# Side chains at the interface of a CoA transferase minibinder

The target is a bacterial acyl CoA:acetate/3-ketoacid CoA transferase.

Target sequence: MQSHADLIVDGAVVTVSSSSGMGCPDAVLAAIGERFQRAGHPQNITSIHPIAAGDMYGVKGIDHLAQPGLLAKVIAGSYPSGPSSMTPPLIWQMINDNAIPAWNLPSGILFDMHREAAAHRPGVLTQTGMDTYVDPLLQGGAMNEKAAQQSLVERVRFANDDWLFFPSTSQVAAIRAAGGDHSRYHCR

Starting minibinder: SRLLDLLDADDREDFARDFRDFFRRFFRRGGRDEREVERAANELARELREKGYSAFAANRAVNFFTEAADYGGGDFFDDDAFNFYNFLELFRRR

Here is the predicted structure of the unmutated complex.
Amino acid sequence: MQSHADLIVDGAVVTVSSSSGMGCPDAVLAAIGERFQRAGHPQNITSIHPIAAGDMYGVKGIDHLAQPGLLAKVIAGSYPSGPSSMTPPLIWQMINDNAIPAWNLPSGILFDMHREAAAHRPGVLTQTGMDTYVDPLLQGGAMNEKAAQQSLVERVRFANDDWLFFPSTSQVAAIRAAGGDHSRYHCR
Amino acid sequence: SRLLDLLDADDREDFARDFRDFFRRFFRRGGRDEREVERAANELARELREKGYSAFAANRAVNFFTEAADYGGGDFFDDDAFNFYNFLELFRRR
């Protein structure tokens, strides 16, 4: 666990996934958060969660990373809401305070972005999602003002047509729970 | 801009009602597979924008809709585990 956390460098783009029924790699995320508390590193990482970034049963998940200076940017299929608490998870406090940019994109697109990164390609070019909430004309999945002021998803003109471009962002590390599956999922 | 503003107190009550009405219509139809949820999320975002809610509020609603659809099934609003105060806090600035 500590050796995986030691591989995450400043500015890393980390894709975090889980297998069906296994939850997230919580111990690795905790180790990253603890290293930051102890040593002040890594700093300013981007975290990408194709499946939910924690669960409704108290698994912290991304909240281990929800610390100023550690997490600089986050992209997820969904963010945990904390269903039994009057206080939102730490990640929602950061999103609401506009402390870091945050996006909601469908998990299938996030898996495709990861696959493109693994293939050393620049991203996903598709017409899927045009005129939906992921379309930049409709705020491109932005969860707060910081995300809305940046271009994660782009409209591009290519081969005499309009497309959406989702850049590959997993250029440094991928973290998976034990028994991970490379198949596309939605959570559950 | 005002398109990204979080909801004030009066708008939050109307927003909660509009979201509940949409959620109940979707689960009355019984759809739960990935493609049905994605289509419903797109429809939810469109309906909220048409009612005058910001694109930002609509995008946050999509996040919560996707999470809740995985959790609650057809009995979602009949389940005490759903906490509307936590839902509304996702739309509140500090």

Every structure here is computed rather than measured, and each change in binding reflects how a prediction rates that variant's interface.

1. The first mutant is p.Leu4Tyr + p.Tyr71Phe. The binder's loop residue Leu4 rests against target Glu145, and Tyr71, in helix 3, against target Met56. With these substitutions, predicted binding comes out about equal to that of the starting design, which remains the parent. Tyr4 also reaches target Ala148, while Phe71 trades Met56 for neighboring Asp55 and Tyr57. The tyrosine hydroxyl at position 71 seems dispensable.

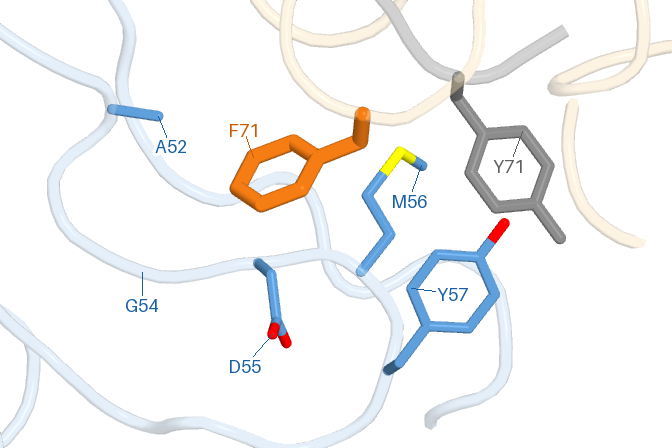
p.Tyr71Phe near target Asp55, Met56 and Tyr57, with the old side chain gray, the new one orange and target residues blue. Only one of the repeated predictions is pictured each time, with dashes for its possible hydrogen bonds; some don't hold up in repeat predictions, and the text doesn't count them.

2. Both substitutions in p.Glu34Gln + p.Arg49Tyr fall in helix 2, where Glu34 has no steady partner and Arg49 leans on target Leu138. The pair likely makes the binder neither tighter nor looser, so the parent stays. Gln34 grazes target Ser107 and Tyr49 still meets Leu138, suggesting that the ring can stand in for arginine's hydrocarbon stem here.

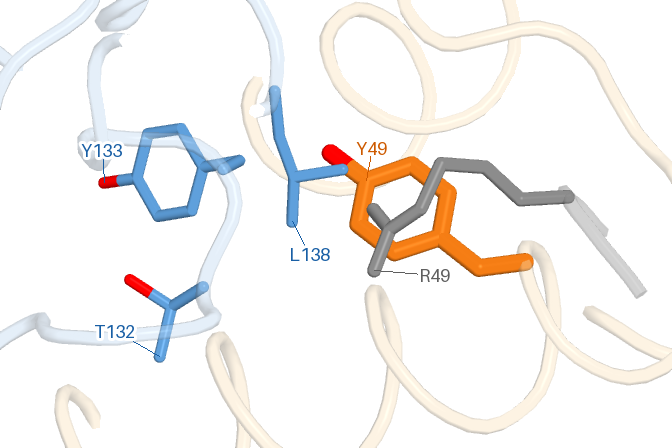
p.Arg49Tyr beside target Thr132, Tyr133 and Leu138.

3. Next is p.Asn63Arg + p.Phe64Trp + p.Arg92Ile. In helix 3, Asn63 sits among target Ser78, Tyr79, Trp92 and Met143, hydrogen bonding to the Tyr79 backbone, and Phe64 touches target Ser81. The binder's loop residue Arg92 has no regular contact. In this mutant, the predicted hold is far weaker, and it is dropped. No reliable bound arrangement emerges. Enlarging adjacent interface residues may overcrowd the site, though no single substitution can be blamed.

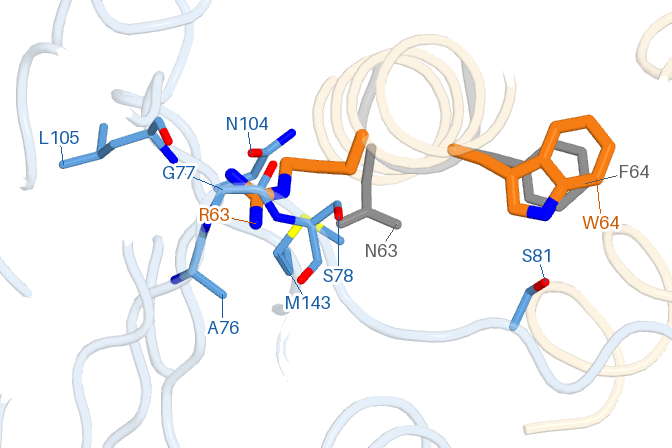
p.Asn63Arg and p.Phe64Trp overlaid on the parent's pose, near target Ser78, Ser81, Asn104 and Met143.

4. p.Ser1His changes the binder's first residue, which only brushes target Glu145. Computed binding comes out level with the parent's, and the parent is kept. His1 finds no lasting partner and binder Leu4 slips off Glu145, so this end of the chain probably contributes little.

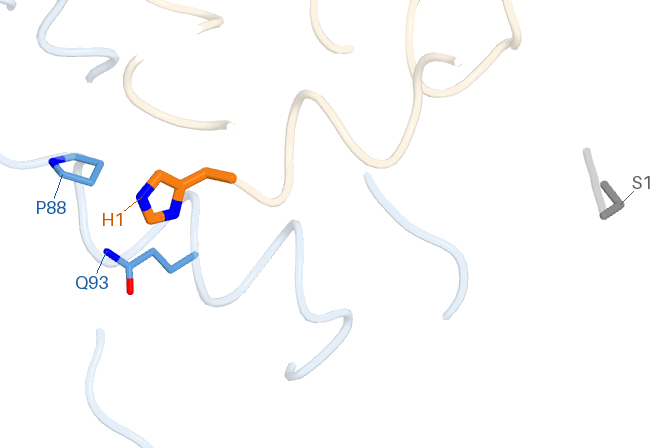
p.Ser1His with target Pro88 and Gln93, the old binder overlaid on the new pose.

5. p.Asn63Ala trims the helix 3 side chain that lies among target Ser78, Tyr79, Trp92 and Met143 and bonds to the Tyr79 backbone. The model expects a tighter binder, and this becomes the parent. Ala63 gives up the hydrogen bond but nestles against target Tyr79, Trp92 and Asn104, while binder Glu67 also reaches Tyr79. A methyl group probably suits this close, partly aromatic spot better than a polar amide, which would also fit the earlier result with bulky arginine.

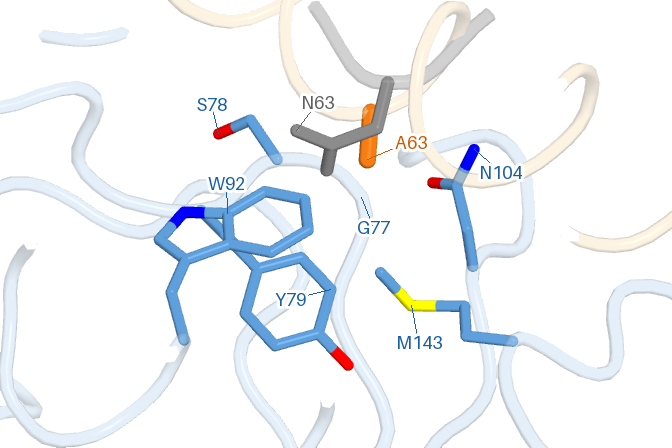
p.Asn63Ala among target Ser78, Tyr79, Trp92, Asn104 and Met143.

6. In p.Arg49Gln + p.Tyr71Leu, the outgoing arginine now only skims target Tyr133 and Leu138, and the tyrosine lies against target Met56 and Pro83. The binder's modelled grip is weaker, so neither substitution is kept. Gln49 has no steady contact, and Leu71 meets target Asp55, Met56 and Tyr57 but not Pro83. The shorter reach at 49 or the missing ring at 71 could be responsible.

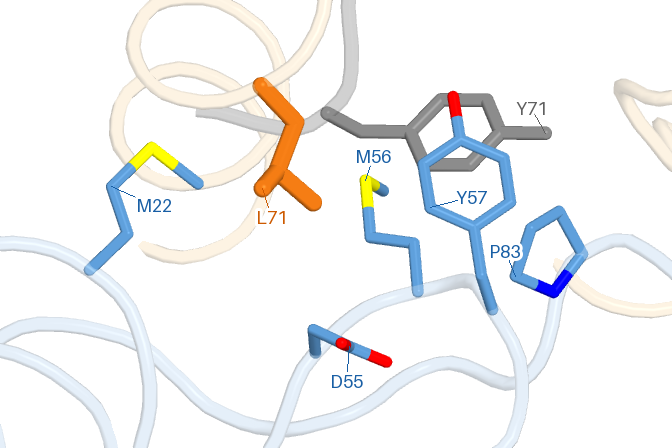
p.Tyr71Leu near target Asp55, Met56, Tyr57 and Pro83.

7. p.Phe56Leu + p.Arg93Met pairs a helix 3 residue, lying across target Ala142 through Glu145 and Ala148, with a tail residue that grazes target Asn96. Predicted binding comes out stronger, and both pass into the new parent. Binder Leu56 covers the same stretch except Ala148, Met93 still only grazes Asn96, and Arg49 settles back on target Leu138. Leucine may fit this loop more comfortably than a rigid ring, although its effect is not isolated.

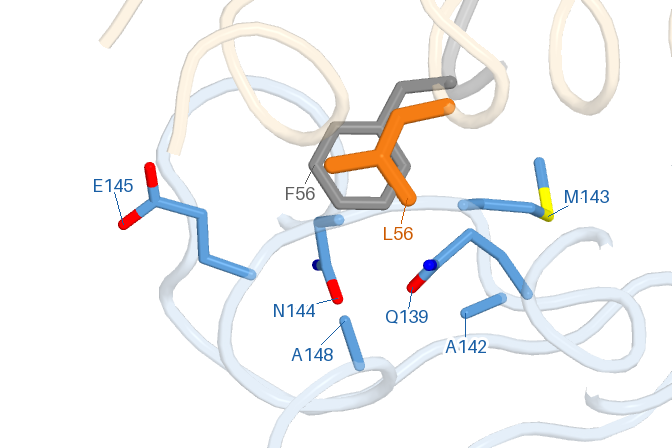
p.Phe56Leu against target Ala142, Met143, Asn144 and Glu145.

8. p.Thr66Lys replaces a short helix 3 side chain that touches target Ser78. It likely makes the binder tighter and is carried forward. Lys66 hydrogen bonds to the backbones of target Gly77 and Leu105, and to Asn104 and Tyr133. Binder Glu38 also gains a bond to Tyr133, and Ala63 a backbone bond with target Tyr79. Lysine's length plausibly delivers its charged amine to oxygen atoms that threonine cannot reach.

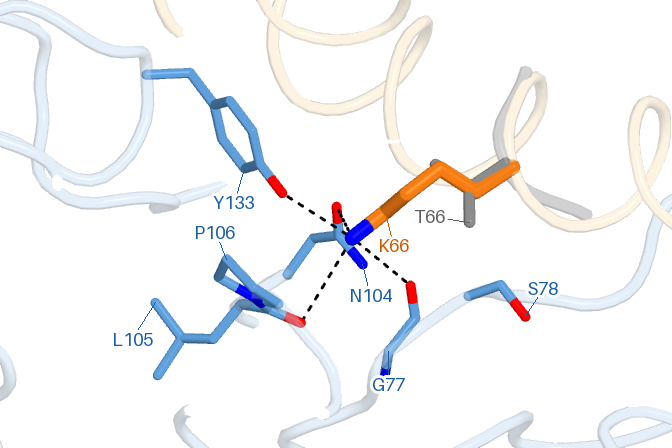
p.Thr66Lys among target Gly77, Asn104, Leu105 and Tyr133.

9. p.Leu56Gln puts an amide in place of the binder leucine, which now spans target Gln139, Ala142 through Glu145, and Ala148. In this mutant, the computed hold is weaker, and leucine stays. Gln56 hydrogen bonds to Glu145 but loses Gln139, Ala142 and Ala148, and binder Ala63 loses its bond with target Tyr79. Broad nonpolar coverage appears to be worth more here than new polar bonds.

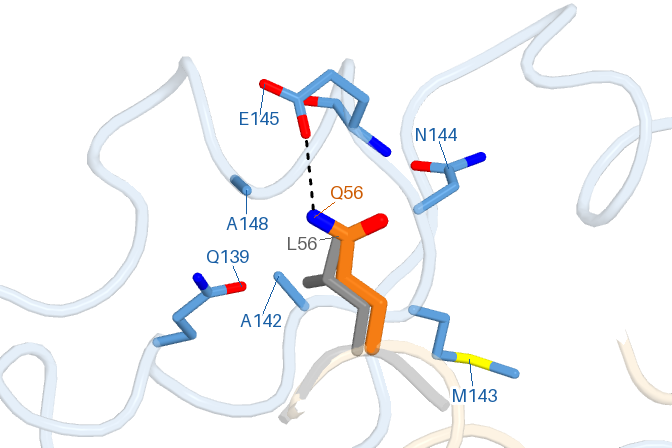
p.Leu56Gln beside target Ala142, Met143, Asn144 and Glu145.

10. p.Glu67Gln + p.Gly72Ala alters a helix 3 glutamate lying against target Met56, Tyr79 and Pro80, plus a loop glycine with no stable contact. Predicted binding comes out much the same, leaving the parent in place. Gln67 keeps those neighbors and hydrogen bonds to target Ser78 and the backbones of Gly54, Met56 and Tyr79, while Ala72 stays unengaged. The new bonds may merely replace ones made to water.

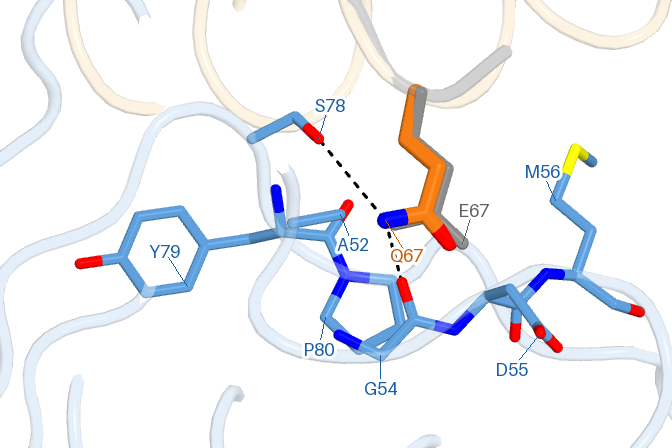
p.Glu67Gln near target Gly54, Met56, Ser78, Tyr79 and Pro80.

11. p.Glu38Ser + p.Asn59Val changes two hydrogen-bonding residues. Glu38, in helix 2, touches target Pro106 and bonds to Tyr133, while Asn59, in helix 3, touches target Gly141 and bonds to the Ala142 backbone. The expected result is a looser binder, which is set aside. Ser38 falls out of contact, and Val59 lies against Gly141, Ala142 and Met143 with no polar group to offer. Either lost bond could account for the decline.

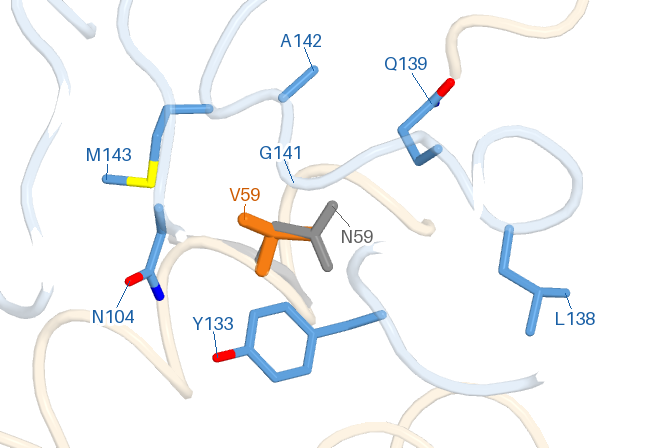
p.Asn59Val beside target Gly141, Ala142 and Met143.

12. p.Glu67Gln now appears alone, again replacing the glutamate against target Met56, Tyr79 and Pro80. The binder's predicted hold is essentially unchanged, and so is the parent. This time Gln67 bonds to the backbones of target Gly54 and Ser81, keeping Tyr79 and Pro80 as neighbors. The position seems not to need a negative charge, and the shifting bond partners argue against trusting any one of them.

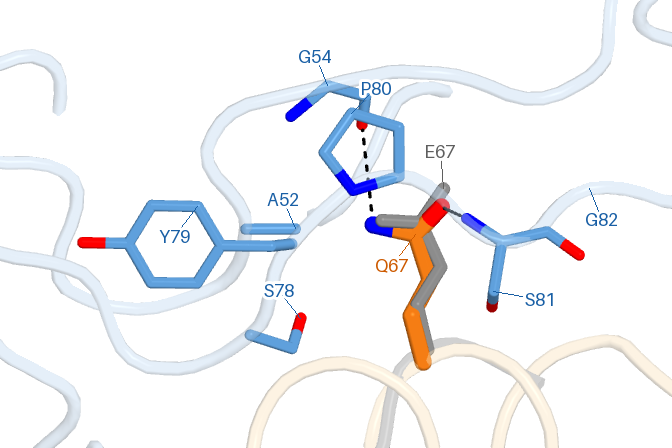
p.Glu67Gln near target Gly54, Tyr79, Pro80 and Ser81.

13. p.Glu34Asn + p.Ala45Gly + p.Arg49Lys lies entirely in helix 2. Glu34 brushes target Ser107 and Gly108, Ala45 brushes Tyr133, and Arg49 rests on Leu138. Modelled binding comes out far weaker, and the mutant is discarded. Asn34 and Gly45 lose touch, though Lys49 keeps Leu138. The binder also shifts, parting Ala63 from target Tyr79. Glycine may loosen the helix, but the substitutions cannot be separated.

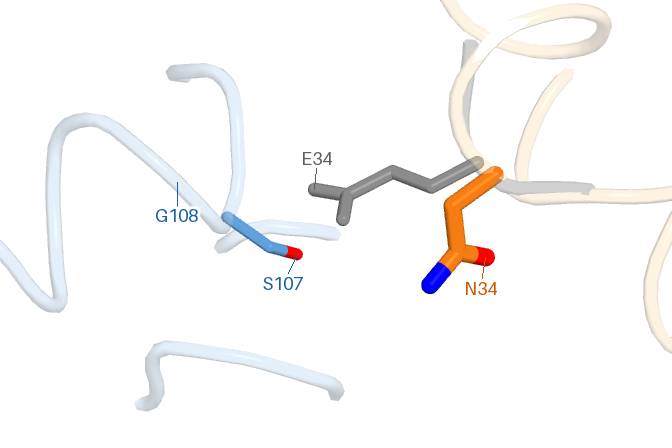
p.Glu34Asn with target Ser107 and Gly108.

14. p.Asp70Ala + p.Tyr71Phe + p.Met93Arg changes neighboring helix 3 residues and restores the tail's arginine. Of the outgoing residues, only Tyr71 has a steady partner, target Met56. The combination likely makes the binder tighter, and it becomes the parent. Phe71 stays on Met56, while Ala70 and Arg93 make no steady contact. Elsewhere, binder Glu34 and Glu67 gain bonds to the backbones of target Ser107 and Ser81, respectively. The local contacts do not explain the gain, and p.Tyr71Phe was earlier part of a neutral pair.

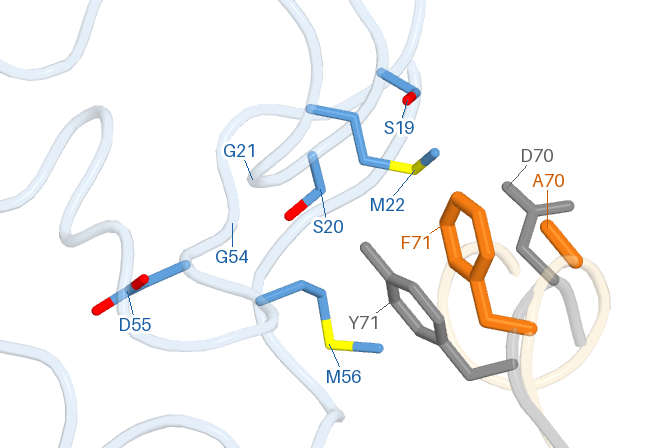
p.Tyr71Phe and p.Asp70Ala near target Ser19, Ser20, Asp55 and Met56.

15. In p.Leu56Tyr + p.Val62Asn + p.Phe76Trp, the leucine covers the target patch around Met143, the helix 3 valine touches target Tyr133, and the loop phenylalanine lies along target Ser81, Gly82 and Pro83. The computed hold is far weaker, so the parent stands. Tyr56 loses target Gln139, Trp76 loses Ser81, and Asn62 adds a bond to target Asn104. Binder Glu34 also loses its bonds to the target backbone. Bigger rings and a polar residue at 62 may together disturb the fit.

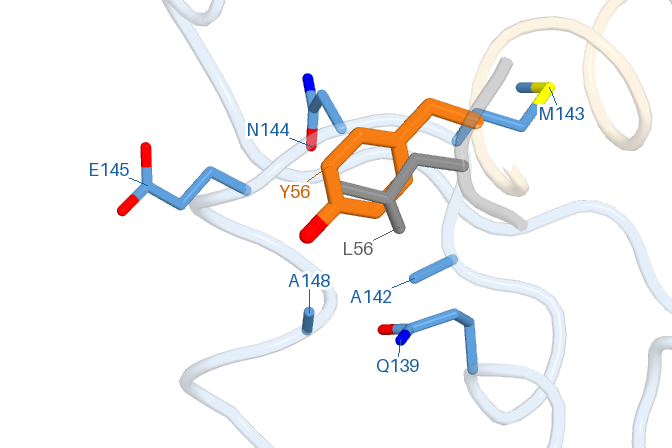
p.Leu56Tyr against target Ala142, Met143, Asn144, Glu145 and Ala148.

16. p.Arg49Pro replaces the helix 2 arginine resting on target Leu138. With proline, predicted binding comes out weaker, and arginine is retained. Pro49 has no steady contact, and binder Glu34 loses its bond to the target's Ser107 backbone. Lacking a backbone NH, proline may distort the helix as well as giving up Leu138.

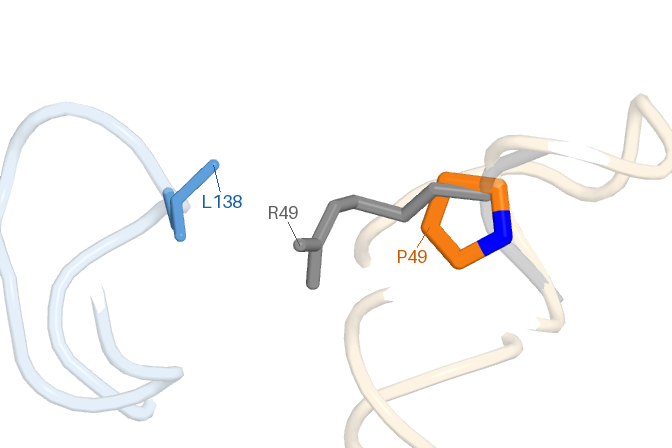
p.Arg49Pro with target Leu138.

17. p.Arg49Phe offers target Leu138 an aromatic ring in place of the same arginine. It likely makes the binder looser and is not adopted. Phe49 still touches Leu138, but binder Glu34 and Glu67 lose bonds to the target backbone. Since tyrosine was tolerated in an earlier pair, a long side chain with a polar tip may be preferred, though the local contacts do not settle this.

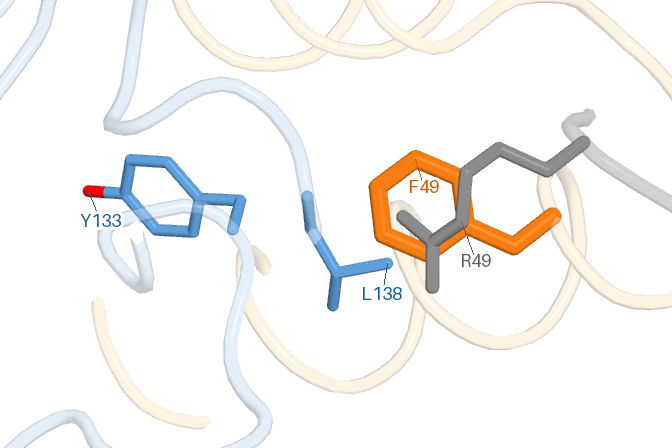
p.Arg49Phe beside target Tyr133 and Leu138.

The best design overall is mutant 14, carrying p.Phe56Leu + p.Asn63Ala + p.Thr66Lys + p.Asp70Ala + p.Tyr71Phe. It is predicted to bind far better than the start, with a confidently modelled interface.

Final sequence: SRLLDLLDADDREDFARDFRDFFRRFFRRGGRDEREVERAANELARELREKGYSALAANRAVAFFKEAAAFGGGDFFDDDAFNFYNFLELFRRR

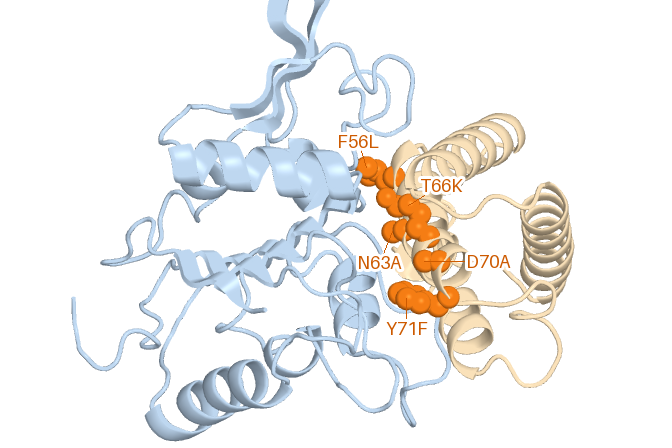
The final complex, with the target pale blue, the binder pale orange and side chains that differ from the start as orange spheres.

For this target, the predictions favor an interface built on helix 3. The clearest preferences are a small residue at binder position 63, against target Tyr79, and lysine at 66, bonding to target Gly77, Asn104 and Tyr133. Position 56 favors a nonpolar, medium-sized leucine across the target's Met143 loop. Position 67 accepts glutamate or glutamine, and 71 fares best with an aromatic ring on target Met56.

The best model also keeps binder Asn59 and Arg60 bonded to the target backbone at Ala142 and Met143, with Phe64, Phe87 and Leu90 around target Trp92. Helix 2 adds long, polar-tipped side chains: Glu34 at target Ser107, Glu38 at Tyr133 and Arg49 at Leu138.

The predictions argue against glutamine at 56 and proline or phenylalanine at 49. On the weaker evidence of combined substitutions, they also discourage extra bulk at 63 and 64, glycine within helix 2, and removing the hydrogen-bonding groups at 38 and 59. Added hydrogen bonds alone do not guarantee a predicted gain, especially when they cost nonpolar contact.